# Swapping side chains on a nanobody against acylphosphatase

The target was acylphosphatase, a small enzyme that hydrolyses acyl phosphates.

Target sequence: MQSKHIVVHGRVQGVFFRASAEDAAGRLGVGGWVRNREDGTVEMVVEGEDDAVEQMIAWAREGSSQAWVSGVDVTDTEPQGHRSFEQT

Starting nanobody: EVQLVESGGGLVQPGRSLTLSCAASGFTSINAEMGWYRQAPGKQRELVAAIYREIIFYADSVKGRFTISRDNAKNSIYLQMNSLRPEDTALYYCARDGYDPYGSARIYWGQGTQVTVSS

Folding the sequences together gives this model.
């Protein structure tokens, strides 16, 4: 079990990134949330089994089909017991 | 119950125009991403245009010919398609991200509206 705070940079808003992240999180079985920030980034918290969280981070580096990810900042955070993955 | 209903498709000659409409109902947020995908026979579904607040995306193949717009009062988006080409022939789907009432958020799809561009 691990929990990560993730900030995704690039052309990542307005390309269905959040909805695609929810789909990926569901396939991988991770909980957490995703939101668009006012600075143009996409912010996520992802928690779950170690391999699933690592795969979700790998997904985030590619993003949705029309996203253009220029960078991903990942930091450890405390698990919050998320059972599902939600947009906020 | 959430719903996306497309309209405006049809058969047109090359060079002509069509306007697609998509009305959303049952959604609780007006700030979701909405957009248009299309799928031609034998091809994968592709994002054509999307709108989120002031951010608008167009695929390179339609840039300059298609215009997406949103009417928040009607919870609707539109796709004005000018200078249509045979390559634009496809089933066009309205798409929206958002919640459903059972705690899962994903892309919601309409049933699609057919656009056929041929002589």
């Amino acid at each position: 079990m691990q929990s990560k705070h993730i900030v995704v940079h690039g052309r990542v808003q307005g390309v269905f990134f959040r909805a695609s992240a929810e789909d990926a999180a569901g396939r991988l079985g991770v909980g957490g949330w995703v939101r668009n920030r006012e600075d143009g980034t996409v912010e996520m918290v992802v928690e779950g089994e170690d391999d699933a969280v690592e795969q979700m981070i790998a997904w985030a580096r590619e993003g949705s089909s029309q996203a253009w990810v220029s960078g991903v900042d990942v930091t450890d955070t405390e698990p919050q017991g998320h059972r599902s993955f939600e947009q906020t | 119950e959430v719903q996306l209903v497309e309209s405006g498709g049809g058969l047109v000659q090359p060079g002509r125009s069509l306007t697609l409409s998509c009305a959303a109902s049952g959604f609780t947020s007006i700030n979701a991403e909405m957009g248009w995908y299309r799928q031609a026979p034998g091809k994968q579904r592709e994002l054509v245009a999307a709108i989120y607040r002031e951010i608008i995306f167009y695929a390179d193949s339609v840039k300059g010919r298609f215009t997406i717009s949103r009417d928040n009062a009607k919870n609707s988006i539109y796709l004005q398609m000018n200078s249509l080409r045979p390559e634009d022939t496809a089933l066009y789907y309205c798409a929206r991200d958002g919640y459903d009432p059972y705690g899962s958020a994903r892309i919601y799809w309409g049933q699609g509206t057919q656009v056929t561009v041929s002589s």

The site centred on the target loop from R11 to F16 and the following helix, which carries R18, A19 and E22. Target N36, Q66 and the C-terminal Q87 and T88 lay around it. Numbering runs sequentially along each chain and follows no antibody scheme.

All structures and outcomes here are a model's predictions, and real binding may differ. Each variant was built on the best design so far, the baseline, and compared with it. Every swap is in the nanobody.

## 1. A105P

A105P, in CDR3, made the nanobody less likely to bind, by the model. The alanine had only grazed target E22, yet the proline version could not be placed reliably on the target. Proline restricts the backbone and removes its NH, so it may have disturbed the loop's shape.

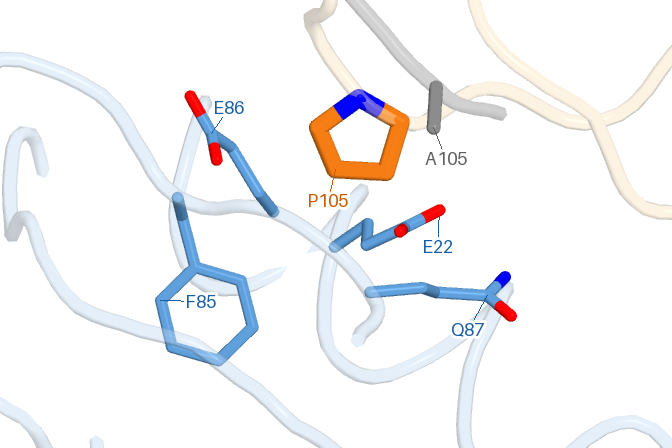
A105P laid onto the baseline pose near target E22, F85, E86 and Q87, with the old side chain gray, the new one orange and target residues blue. Only one of the repeated predictions is pictured each time, with dashes for its possible hydrogen bonds; the description keeps to bonds found in a majority of the models.

## 2. F57E

With F57E in CDR2, the model judged binding less likely. The phenylalanine had rested against target R11, V15 and Q66, while glutamate gave no dependable pose. An acid could in principle pair with R11, but putting a charge beside the nonpolar V15 probably cost more than it returned.

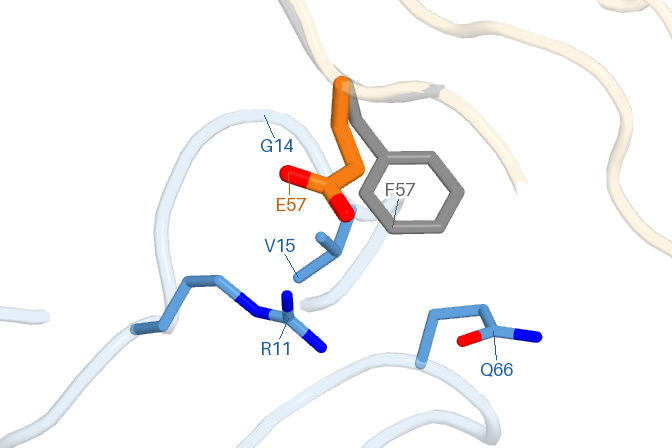
F57E laid onto the baseline pose, with target R11, G14, V15 and Q66.

## 3. A50F

The CDR2 swap A50F lowered the predicted likelihood of binding. Binder A50 had sat against target F16, as had framework residues Y37 and L47, and the variant had no clear placement. A second ring probably took up the space that F16 needed.

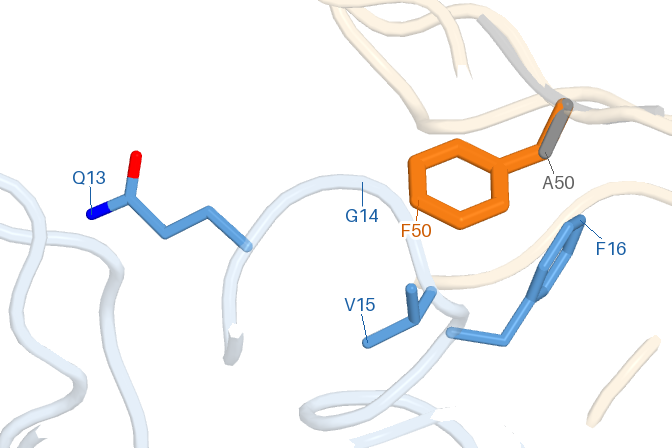
A50F laid onto the baseline pose beside target Q13 through F16.

## 4. R106S

R106S in CDR3 was more likely to bind, by the model, and became the baseline. Arginine had only brushed target A19 and E22, whereas serine settled against both. The arginine had formed no salt bridge with E22 despite their opposite charges, and a short side chain seems to have fitted the helix surface better.

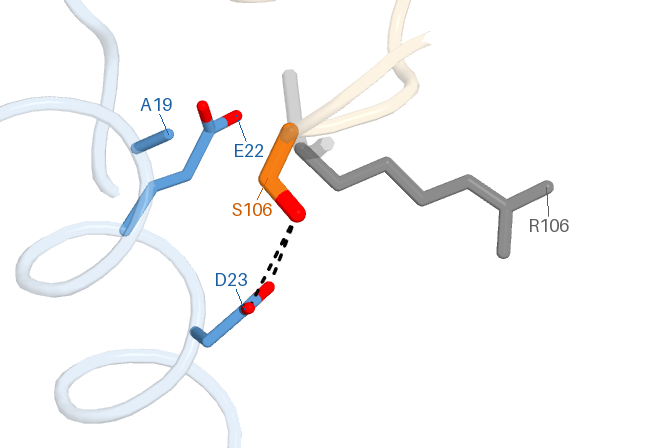
R106S with target A19, E22 and D23.

## 5. M34T

The model rated M34T, in CDR1, more likely to bind, and the swap was carried forward. Both side chains made only marginal contact with target F16. Next door, binder E33 gained a salt bridge to target R18, while binder S106 lost its packing against target A19. Position 34 usually faces a nanobody's core, so the benefit may have come indirectly, through the placement of E33.

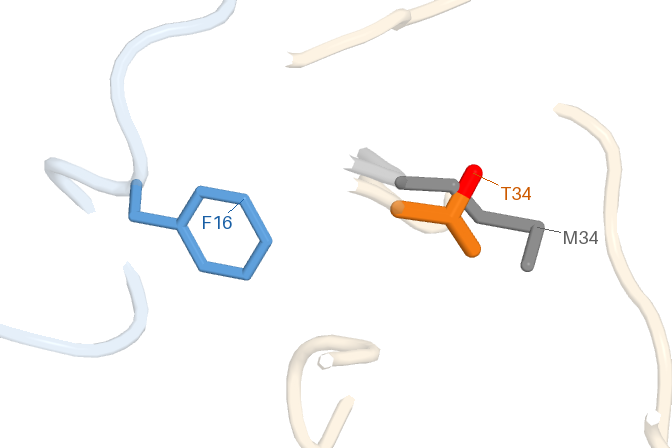
M34T with target F16.

## 6. R96F and G98Y

Together, the CDR3 swaps R96F and G98Y made binding far less likely in the model. Binder R96 had been at the fringe of target F16, and G98 at the fringe of target Q87. With both rings added, no trustworthy pose emerged. Crowding or the loss of glycine's flexibility could be responsible, but neither swap was tested alone.

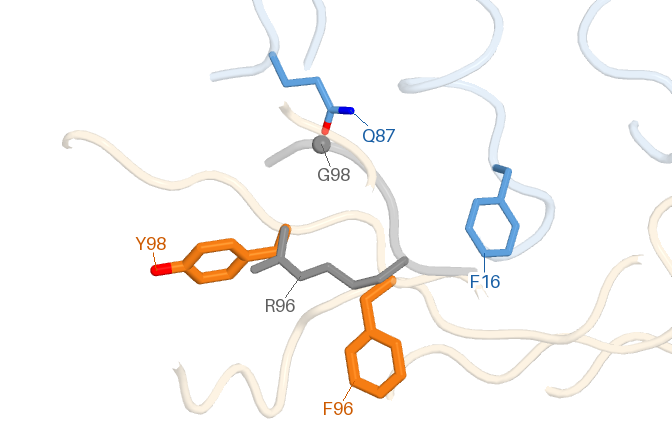
R96F and G98Y with target F16 and Q87.

## 7. S106Y

S106Y was far less likely to bind, by the model. Serine had fitted against target E22, and with tyrosine the complex could not be predicted with confidence. As with the original arginine, a large side chain appeared to suit this spot beside the helix poorly.

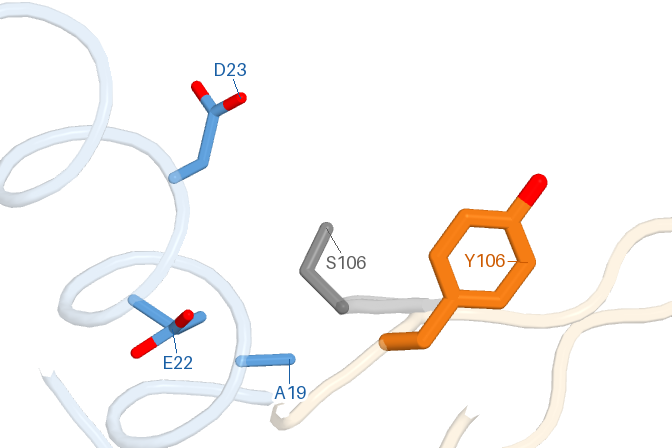
S106Y with target A19, E22 and D23.

## 8. A105R

Predicted binding became far less likely with A105R. Like alanine, the arginine only skimmed target E22, and it formed no salt bridge there. Binder D97 even gained a hydrogen bond to target Q87, so the contacts do not explain the drop.

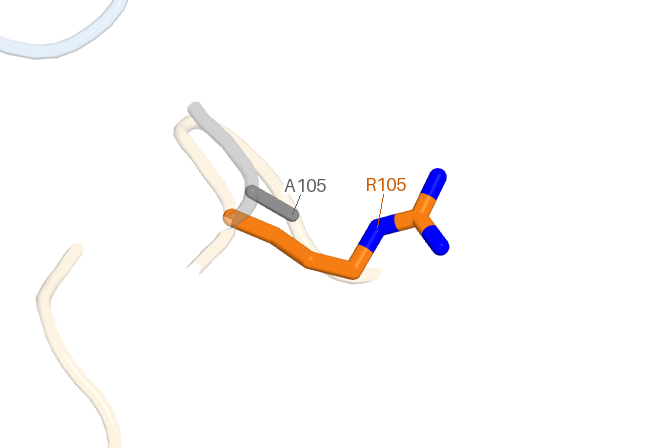
A105R, with no target residue near enough to draw.

## 9. Y52D and S106R

Pairing Y52D in CDR2 with S106R left the design far less likely to bind, according to the model. The tyrosine had covered target Q13, G14 and N36. Aspartate kept its hydrogen bond to N36 and added a salt bridge to target R18, but gave up that packing. At 106, close contact with target E22 faded to a light touch.

Elsewhere, binder N31 and E33 lost hydrogen bonds to target R18 and G14 respectively, while binder L47 gained one to target Q66. Binder D97 traded target F16 for A19 and came near the like-charged E22. The new salt bridge apparently could not offset the other changes, though the blame cannot be divided between the swaps.

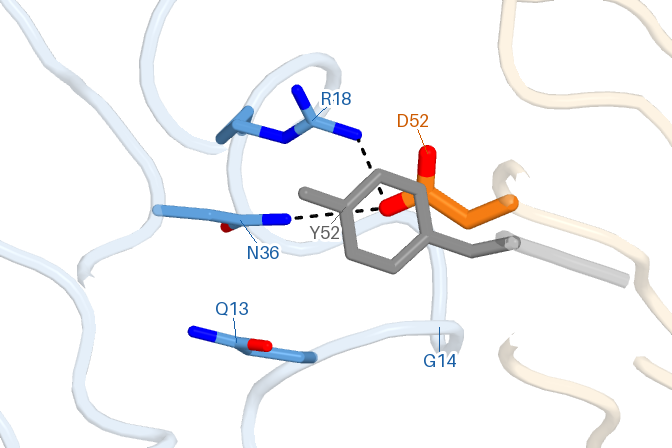
Y52D with target Q13, G14, R18 and N36.

## 10. D100S

D100S in CDR3 raised the modelled likelihood of binding and joined R106S and M34T in the baseline. Neither aspartate nor serine held a consistent contact with the target at this stage, so the contacts offer no explanation. A change in the loop's charge or preferred shape is one possibility.

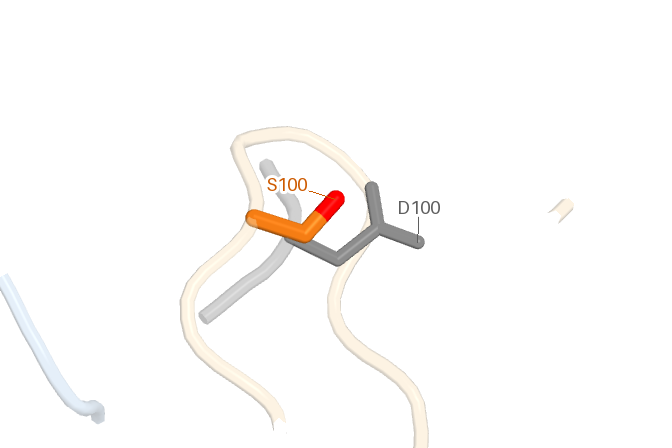
D100S, with no target residue near enough to draw.

## 11. R53N and D97E

The variant carrying R53N in CDR2 and D97E in CDR3 was far less likely to bind, by the model. Binder R53 had formed a salt bridge with target E38, and asparagine made no lasting contact. Glutamate at 97 preserved the packing against target F16 and the salt bridge to R18, and added packing and a hydrogen bond at target A19. The lost E38 pairing is a plausible cause, but the longer acid may also have fitted awkwardly.

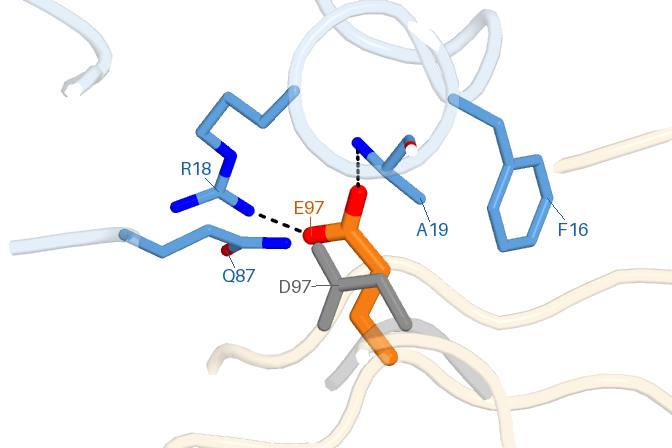
D97E with target F16, R18, A19 and Q87.

## 12. N31E and R96I

Combining N31E in CDR1 with R96I sharply reduced the predicted chance of binding. Binder N31 had hydrogen-bonded to target R18 and the backbone of T88. Glutamate kept the bond from its own backbone to R18 and formed a salt bridge with it, but let go of T88. Position 96 stayed peripheral to target F16.

Binder R53 also lost its bridge to target E38, and binder S106 its packing against target E22. Either swap could have caused these wider losses.

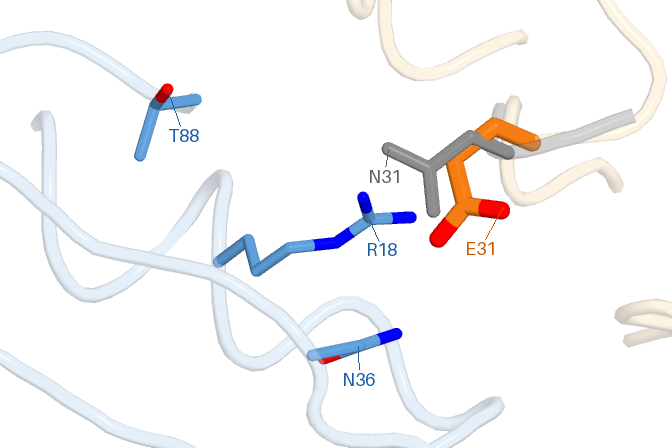
N31E with target R18, N36 and T88.

## 13. S106R

On its own, S106R made binding far less likely, by the model. In this baseline, serine lay against target E22 and its backbone hydrogen-bonded to target Q87. Arginine retained only a glancing contact with E22. This supported the case for a small residue here, and suggested that S106R could account for much of the drop in variant 9.

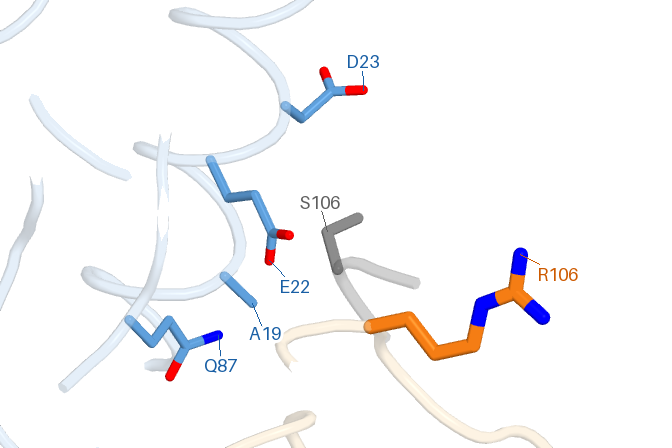
S106R with target A19, E22, D23 and Q87.

## 14. D97V

The model found D97V far less likely to bind. Aspartate had both leaned on target F16 and formed a salt bridge with target R18, and valine left the pose uncertain. A nonpolar side chain might suit F16, but it cannot pair with arginine, which suggests that the charge mattered.

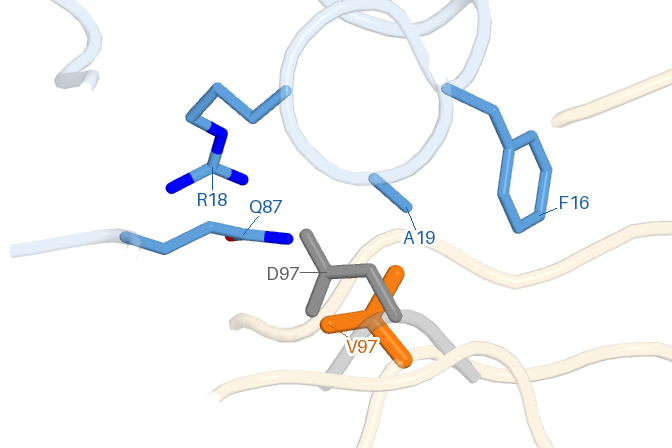
D97V with target F16, R18, A19 and Q87.

## 15. F57M and A105V

With F57M and A105V, the nanobody was predicted to be far less likely to bind. It also adopted a different pose. Methionine lay against target F16, whereas phenylalanine had met V15 and Q66, and valine lost alanine's faint contact with target E22. Because the pose changed and the swaps came together, this says little about methionine in the original site.

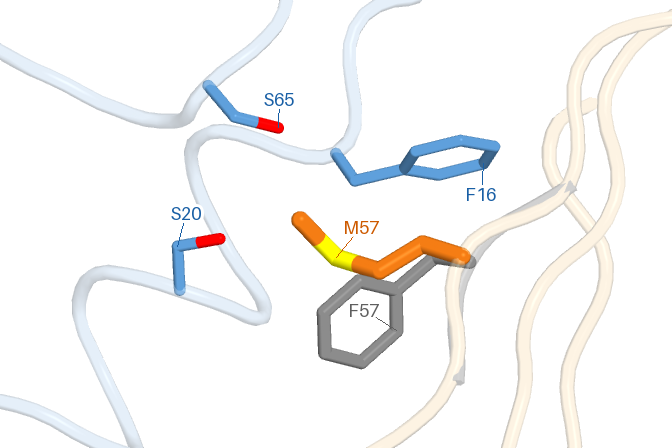
F57M with the old binder laid onto the new pose, showing target F16, S20 and S65.

## 16. R53W and I55V

The CDR2 pair R53W and I55V came out far less likely to bind in the model. Tryptophan found no stable contact to replace the salt bridge to target E38. Isoleucine had lightly touched target Q13 and G14, and valine grazed only Q13. Binder D97 gained a hydrogen bond to target Q87 but lost its bridge to R18. The result again hinted that R53 was useful, although it was never swapped alone.

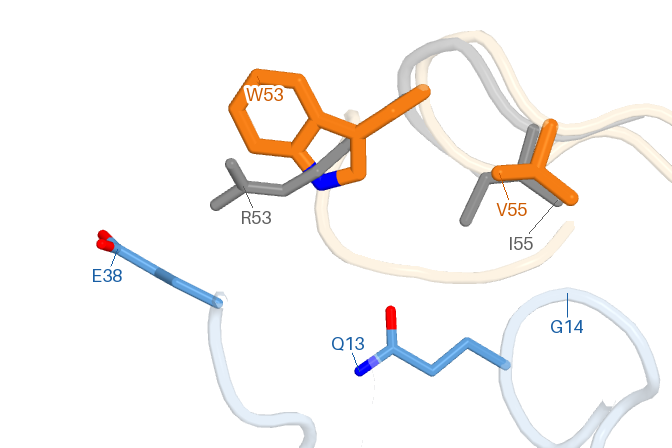
I55V and R53W with target Q13, G14 and E38.

## 17. T34R and P101S

T34R in CDR1 plus P101S in CDR3 was more likely to bind, by the model, and both swaps entered the baseline. Position 34 still scarcely reached target F16, and position 101 had no persistent target contact before or after. The contacts leave the gain unexplained. Removing proline may have relaxed CDR3, but neither swap can be credited individually.

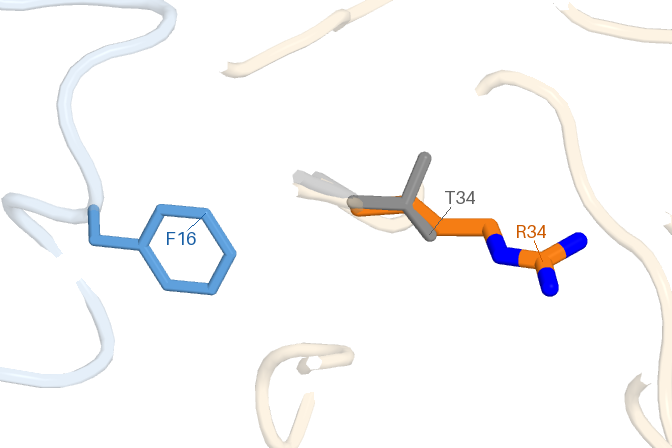
T34R with target F16.

## 18. F57N

F57N was about as likely to bind as the baseline, by the model, and was not carried forward. Phenylalanine had lain across target R11, V15 and Q66. Asparagine instead nestled against target G14 and V15 and hydrogen-bonded to the G14 backbone. The backbone of binder L47 gained a hydrogen bond to target Q66, while binder K63 came close to the similarly positive target R11.

These gains and losses seem to have balanced. A ring was evidently not essential, so the trouble with F57E more plausibly lay in glutamate's charge or shape.

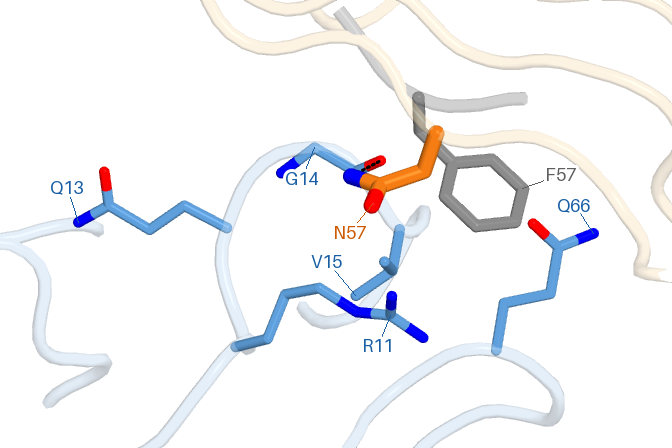
F57N with target R11, Q13, G14, V15 and Q66.

## 19. Y99R

Y99R in CDR3 made predicted binding far less likely. Tyrosine had rested on target R18 and T88, while arginine kept no regular contact. An aromatic ring can lie favorably along an arginine side chain, whereas a second positive charge would probably be repelled.

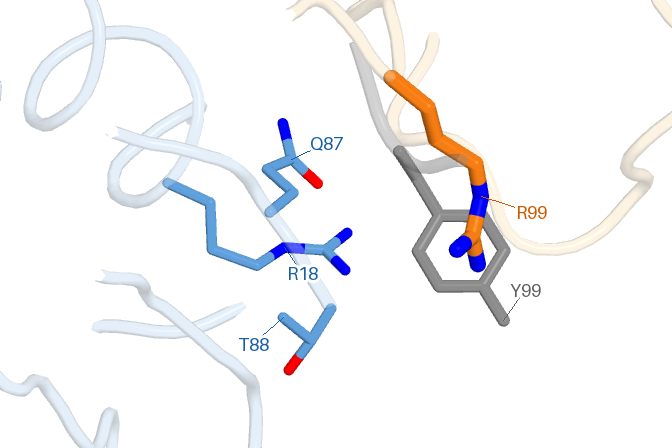
Y99R with target R18, Q87 and T88.

## The resulting design and what the target wants

The best design was variant 17, which differed from the start by M34R (by way of threonine), D100S, P101S and R106S. By the model, it was far more likely to bind than the starting nanobody, and its interface was predicted with confidence.

Final sequence: EVQLVESGGGLVQPGRSLTLSCAASGFTSINAERGWYRQAPGKQRELVAAIYREIIFYADSVKGRFTISRDNAKNSIYLQMNSLRPEDTALYYCARDGYSSYGSASIYWGQGTQVTVSS

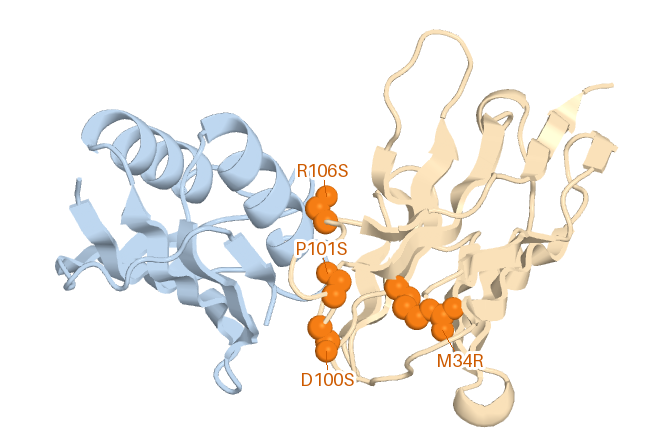
The final complex, with the target pale blue, the binder pale orange and the side chains that differ from the start as orange spheres.

The predictions favored a binder that surrounds target F16. Binder Y37, L47, A50, A95 and I107 supplied a largely nonpolar lining, with the small A50 apparently leaving room for the ring. Binder E33 hydrogen-bonded to the target backbone from G14 to F16, and Y52 covered target Q13, G14 and N36. Of these binder positions, only 50 was tested alone.

Around target R18, the predictions favored an acid at binder position 97 and tyrosine at 99. Beside target E22 they favored small residues, alanine at 105 and serine at 106. In the final complex, the backbones of binder G98, S100 and S106 hydrogen-bonded to target Q87. Position 57 accepted phenylalanine or neutral asparagine, and keeping R53 looked prudent on weaker evidence.

The swaps to avoid, by the model, were bulk at 50 or 106, proline or arginine at 105, glutamate at 57, loss of the acid at 97 and arginine at 99. Simply placing an opposite charge near a charged target residue was not enough. The predicted gains came from a closer fit at 106 and from CDR positions that had little direct contact with the target when they were changed.